# Designing a minibinder for bacterial gluconokinase

Target, bacterial gluconokinase: MGVSGSGKSLIGSGLAARHGWVFVDGDDLHPEANVAKMAAGIPLTDADRWPWLDAVAATLAGSPGGIVVACSALRRVYRDRIRAAAPDAVFVELAGSRELLWERMTARPGHFMPASLLDSQLATLEPLAPDEAGVIVSIDGPPAEVLARVDAAVTPRPPVI

Starting binder: RNYSLPARSEYEARSEEQRRLAEESAQDMISILRRVGKKIIRASGVRRVRFPAVLRLEDSEGEEFVLRMEVELVEN

Every structure and binding outcome here comes from computer prediction, and none has been measured in the laboratory.

## The binder's second strand and adjoining helix

Problem: Identify the impact of A53K on binding strength, with the starting design as the incumbent.

Solution: Predicted binding strength falls sharply. The binder's Ala53, on its second strand, only grazes target Ala58, and with lysine the complex has no reliable pose. A long, charged side chain may not fit here.

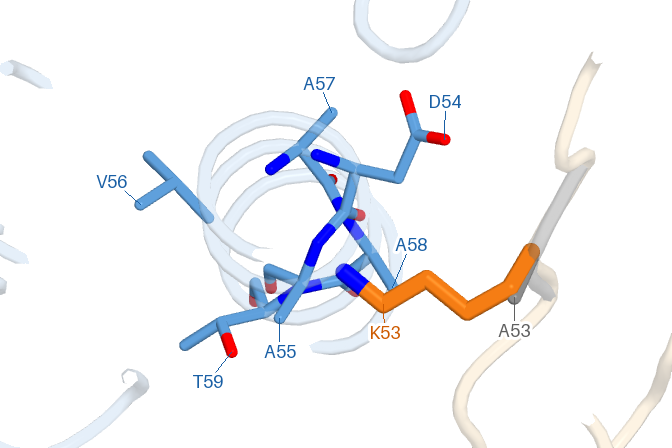
A53K is overlaid on the incumbent's pose near target Asp54 to Thr59, with the old side chain gray, the new one orange and target residues blue. Only one of the repeated predictions is pictured each time, with dashes for its possible hydrogen bonds; the text goes by what most predictions agree on, which may be fewer bonds.

Problem: How does R35Y alter the way the binder recognises the target?

Solution: Modelled recognition worsens greatly. The binder's helical Arg35 lightly touches target Asp28 and His30, while the tyrosine mutant cannot be placed with confidence. A flexible, positive side chain plausibly suits this acidic neighbourhood better than a ring.

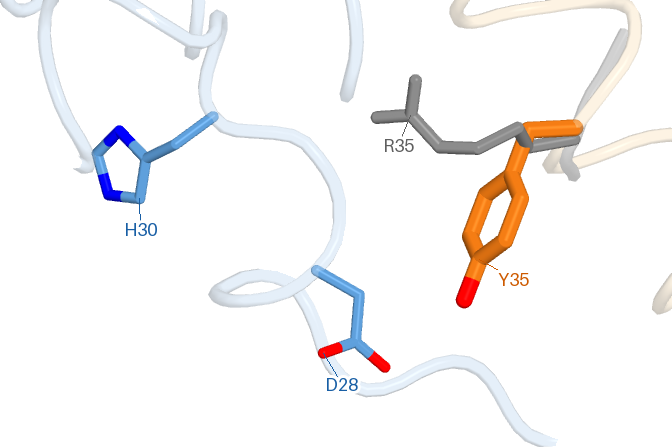
R35Y is overlaid on the incumbent's pose beside target Asp28 and His30.

## Strand positions near the target's Asp54 and Arg81

Problem: Would the V54I mutant bind more weakly than the incumbent, or more strongly?

Solution: Much more weakly, the prediction suggests. The binder's Val54 just brushes target Asp54, and isoleucine leaves no convincing pose. So faint a contact does not explain the loss.

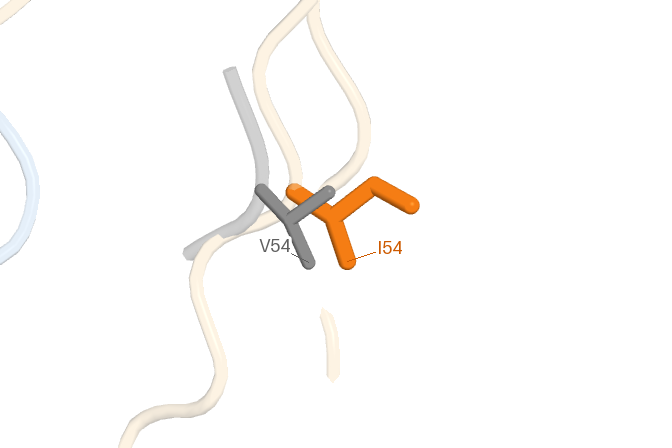
V54I is shown with no target residue close enough to draw.

Problem: Does R56M compromise recognition of the target?

Solution: Yes, predicted recognition is badly compromised. The binder's Arg56 makes a backbone hydrogen bond to target Arg81, although their positive charges lie close together. Methionine removes that repulsion yet gives no dependable pose, so arginine's polar tip may be worth more than its charge costs.

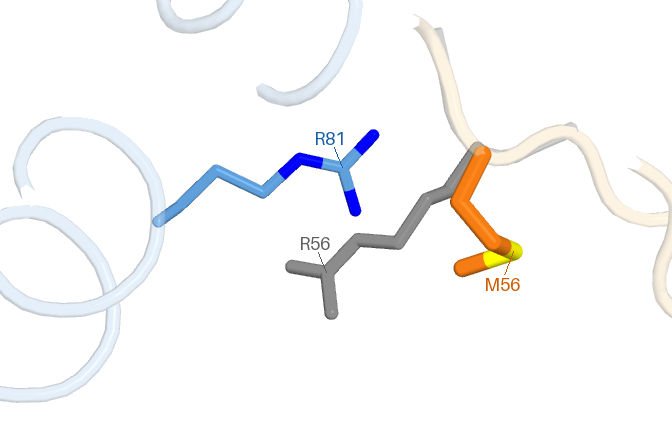
R56M is overlaid on the incumbent's pose beside target Arg81.

Problem: Predict the outcome of V54Y on complex formation.

Solution: Complex formation is predicted to be about the same, and the incumbent stays. Like valine, tyrosine only skims target Asp54. The binder's Asp28 gains packing on target Pro31, and its Ile32 on target His30 and Ala55, without net benefit.

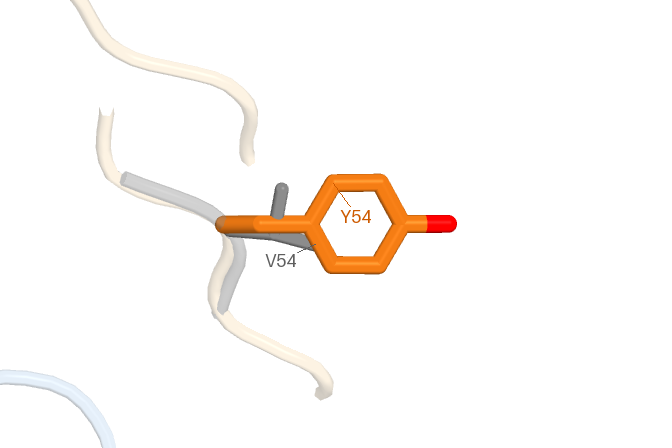
V54Y is shown with no target residue near enough to include.

Problem: Which direction does affinity move with R56Y?

Solution: Steeply downward, as computed. Tyrosine replaces the binder arginine that bonds to target Arg81, and no trustworthy pose remains. With two uncharged replacements failing, arginine's reach and hydrogen bonding seem to matter here.

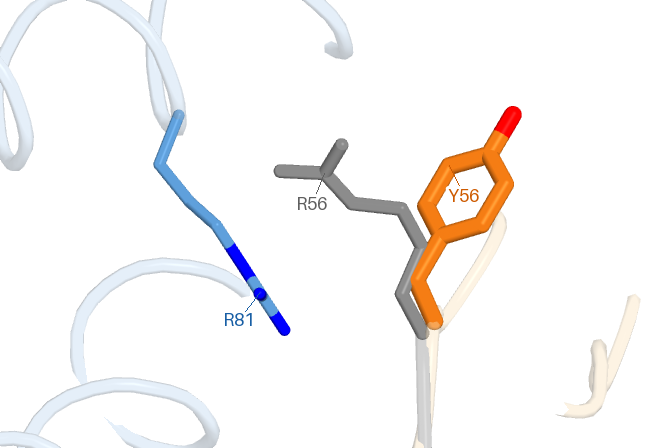
R56Y is overlaid on the incumbent's pose next to target Arg81.

## Around the target's Leu29 and Ala58

Problem: Identify the impact of L33E on binding strength.

Solution: Predicted strength drops a long way. The binder's helical Leu33 rests on target Ala58, whereas the glutamate mutant finds no settled pose. Pressing a charge against a methyl group probably costs hydration and returns nothing.

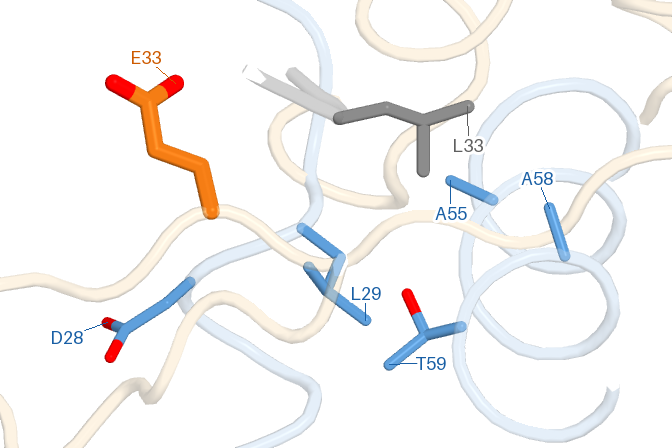
L33E is overlaid on the incumbent's pose near target Leu29, Ala55, Ala58 and Thr59.

Problem: How does V54R alter recognition of the target?

Solution: Predicted recognition improves greatly, and this mutant becomes the incumbent. Arginine keeps valine's light touch on target Asp54 and also grazes target Ala84 and Ala85. Elsewhere, binder Ile32 packs on target Ala55, binder Val49 meets target Pro64, and binder Arg50 forms a backbone-to-backbone hydrogen bond with target Ser63.

Since isoleucine and tyrosine brought no gain, added bulk seems insufficient. Attraction to the target's Asp54 may help, though no salt bridge appears.

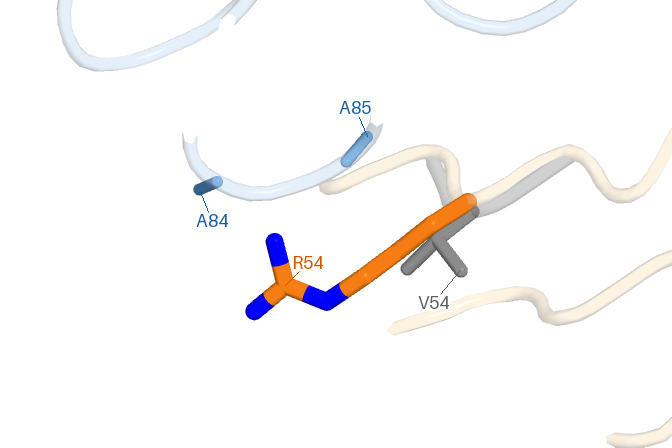
V54R is shown with target Ala84 and Ala85.

Problem: Would adding I32K make binding weaker or stronger?

Solution: Far weaker, by prediction. The binder's helical Ile32 nestles against target Leu29, Pro31 and Ala55, and lysine leaves the pose uncertain. This nonpolar patch likely has little to offer a charged group.

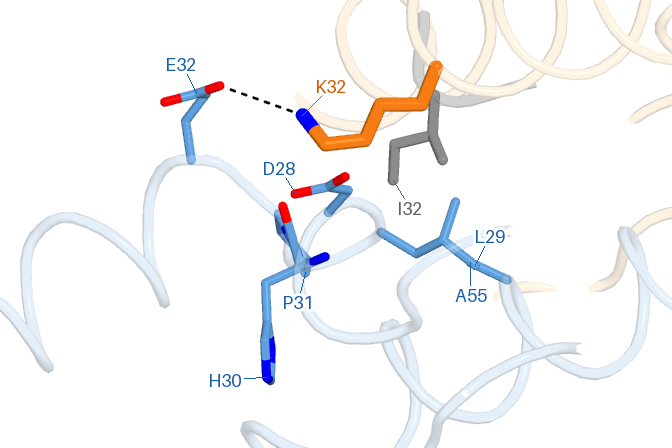
I32K is shown with target Asp28 to Glu32 and Ala55.

Problem: Does L55E compromise recognition?

Solution: Yes, severely in the model. The binder's Leu55, on the second strand, makes glancing contact with target Asp54, and glutamate yields no credible pose. Repulsion between the acids is one possible cause, and poorer packing within the binder is another.

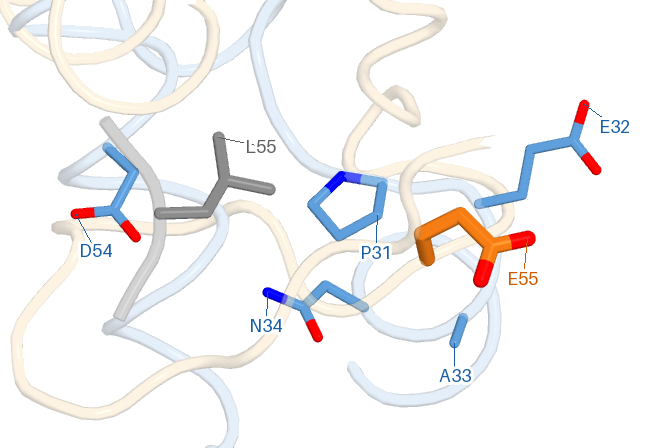
L55E is overlaid on the incumbent's pose near target Pro31 to Asn34 and Asp54.

## The binder's helix and Phe51

Problem: Predict the outcome of Q27R on complex formation.

Solution: Complex formation is predicted to be favoured, so Q27R joins V54R in the incumbent. Neither glutamine nor arginine at this binder helix position keeps a lasting contact with the target, which leaves the gain unexplained.

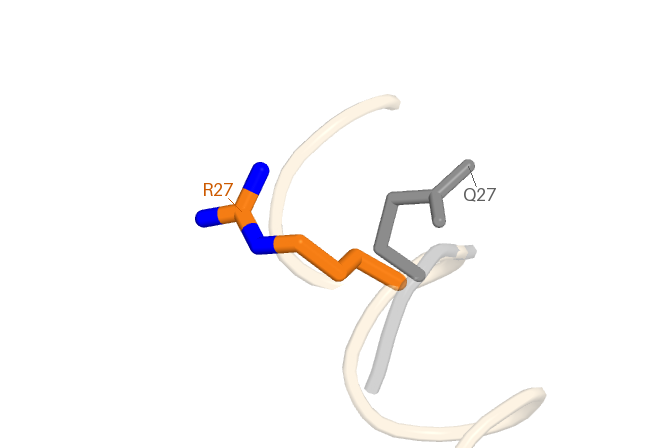
Q27R is shown with no target residue within drawing range.

Problem: Which direction does affinity move with I32K, now on the Q27R/V54R incumbent?

Solution: Far downward, the model predicts. This time there is a pose: lysine still packs on target Leu29 and hydrogen-bonds to the backbone of target His30, but gives up isoleucine's packing on target Pro31 and Ala55. Binder Met29 also loses target Asp54, binder Ala43 loses target Val22, and binder Arg35 loses its bond to the target's Asp28 backbone. The new hydrogen bond apparently cannot repay a loosened helix.

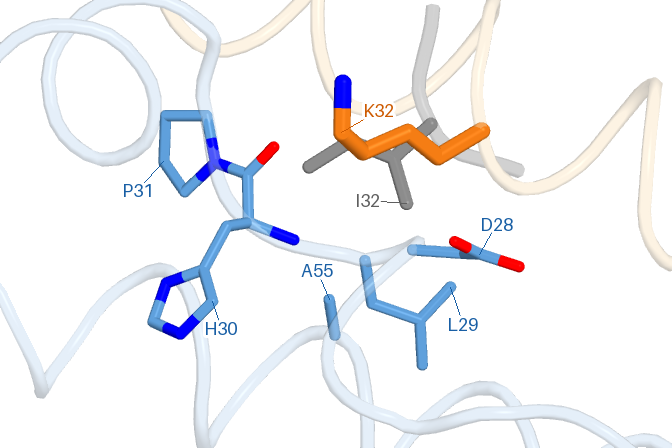
I32K is shown with target Asp28 to Pro31 and Ala55.

Problem: Identify the impact of F51Y on binding strength.

Solution: Computed strength decreases heavily. On the binder's second strand, tyrosine packs against target Thr59 and Gly62 just as phenylalanine does. Binder Asp28 gains target Pro31 and binder Val36 gains target Thr59, but backbone hydrogen bonds vanish from binder Arg50 to target Ser63 and from binder Arg56 to target Asp54. The extra hydroxyl may nudge the strand out of place.

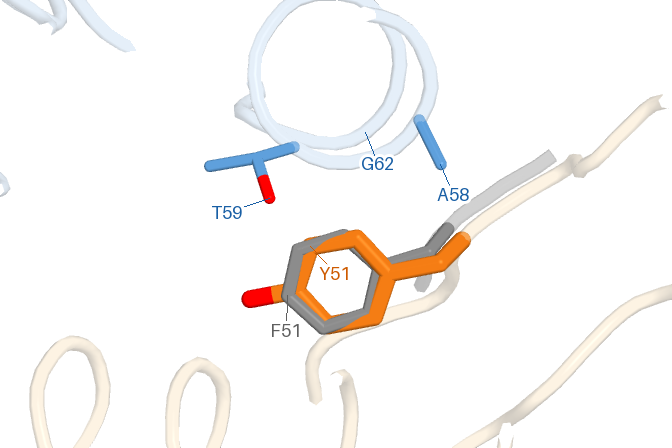
F51Y is shown with target Ala58, Thr59 and Gly62.

Problem: How does I32A alter recognition?

Solution: Predicted recognition worsens. Alanine scarcely reaches target Leu29 and misses target Pro31 and Ala55. Binder Asp28 picks up target Pro31, while binder Ala43 slips off target Val22. Staying nonpolar seems milder than adding lysine's charge, but the patch appears to need filling too.

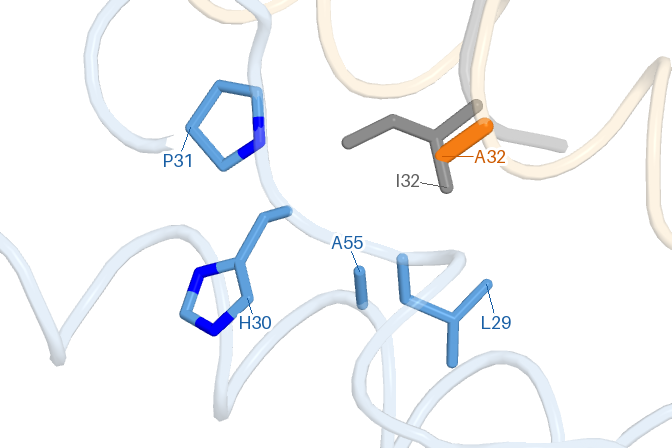
I32A is shown with target Leu29, His30, Pro31 and Ala55.

Problem: Would the L33K mutant bind more weakly or more strongly?

Solution: Much more weakly, in all likelihood, as predicted. The binder's Leu33 covers target Ala58, but lysine produces no secure pose. Both charges now fail here, which points to a need for nonpolar packing.

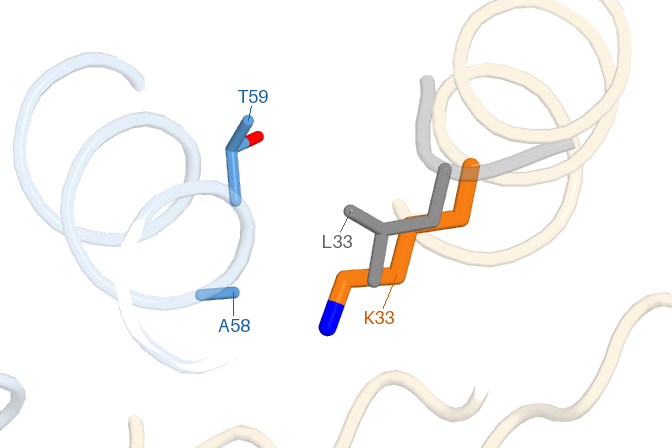
L33K is overlaid on the incumbent's pose beside target Ala58 and Thr59.

## The binder's strands and the target's Ala58

Problem: Does P6R compromise recognition?

Solution: No, predicted recognition improves, and the incumbent becomes P6R/Q27R/V54R. Neither residue at this position on the binder's first strand touches the target consistently, and binder Arg56 even loses its backbone bond to target Asp54. The contacts do not explain the gain, though removing proline might steady the strand.

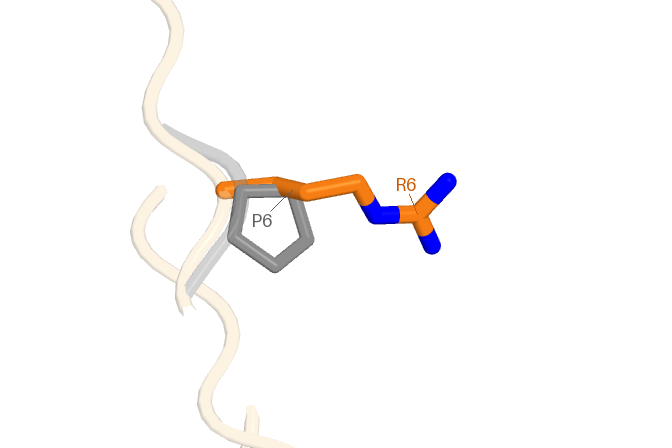
P6R is shown with no target residue close enough to appear.

Problem: Predict the outcome of F51V on complex formation.

Solution: Complex formation is predicted to be disfavoured. Valine keeps target Gly62 but trades Thr59 for Ala58. Binder Val36 shifts from target Leu29 to Thr59, and binder Arg56 regains its bond to target Asp54. Meanwhile binder Ile40 loses target Val22 and binder Val46 loses target Pro64. The phenyl ring probably acts as a spacer that keeps its neighbours seated.

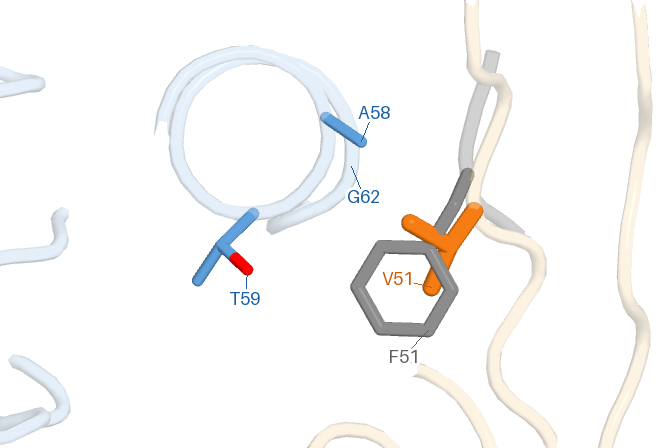
F51V is shown with target Ala58, Thr59 and Gly62.

Problem: Which direction does affinity move with L33Y?

Solution: Sharply downward in the prediction. With tyrosine replacing the binder leucine on target Ala58, no firm pose emerges. Alongside the charged mutants, this suggests a snug site that rejects polarity and perhaps bulk.

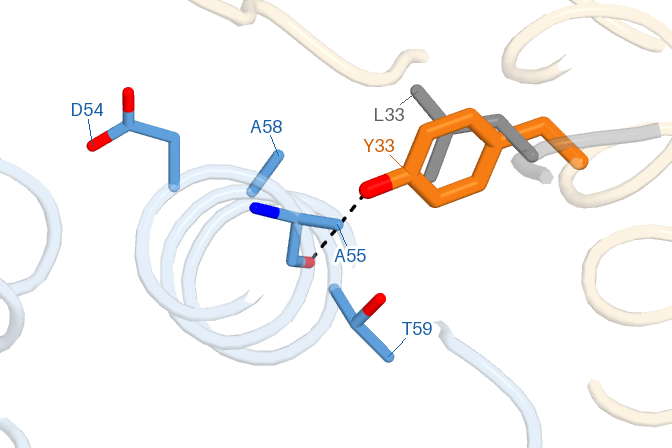
L33Y is overlaid on the incumbent's pose near target Asp54, Ala55, Ala58 and Thr59.

Problem: Identify the impact of A53V on binding strength.

Solution: Modelled strength decreases. Valine brushes target Ala58 as alanine does, but binder Arg50 loses its backbone bond with target Ser63. Given the lysine result, larger side chains here may push the strand away.

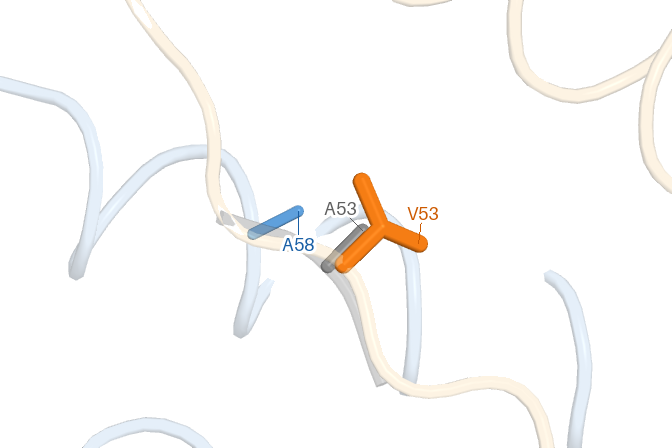
A53V is shown with target Ala58.

## What gluconokinase asks of a binder

The best design is P6R/Q27R/V54R, with a confidently modelled interface and far better predicted binding than the start.

Final binder: RNYSLRARSEYEARSEEQRRLAEESARDMISILRRVGKKIIRASGVRRVRFPARLRLEDSEGEEFVLRMEVELVEN

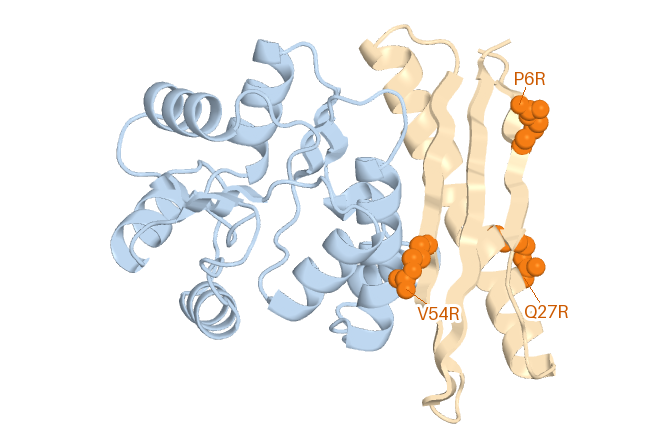
The final complex is shown with the target pale blue, the binder pale orange and the side chains that differ from the start as orange spheres.

The predictions favour a nonpolar helix face on the binder, with Ile32 filling the target's Leu29, Pro31 and Ala55 patch and Leu33 on target Ala58. Binder Met29, Val36, Ile40 and Ala43 extend this packing, though they go untested. At the edge, binder Arg35 and Lys39 engage target Asp28 through a backbone hydrogen bond and a salt bridge, respectively.

On the binder's second strand, the predictions favour Phe51 against target Thr59 and Gly62, a small residue at 53, leucine over glutamate at 55, and arginines at 54 and 56, with binder Arg50's backbone bonded to target Ser63. Arginines at binder positions 6 and 27 help without steady contact.

They disfavour charge at binder positions 32 and 33, shrinking 32 or 51, enlarging 53, isoleucine at 54, methionine at 56, and tyrosine at 33, 35, 51 or 56.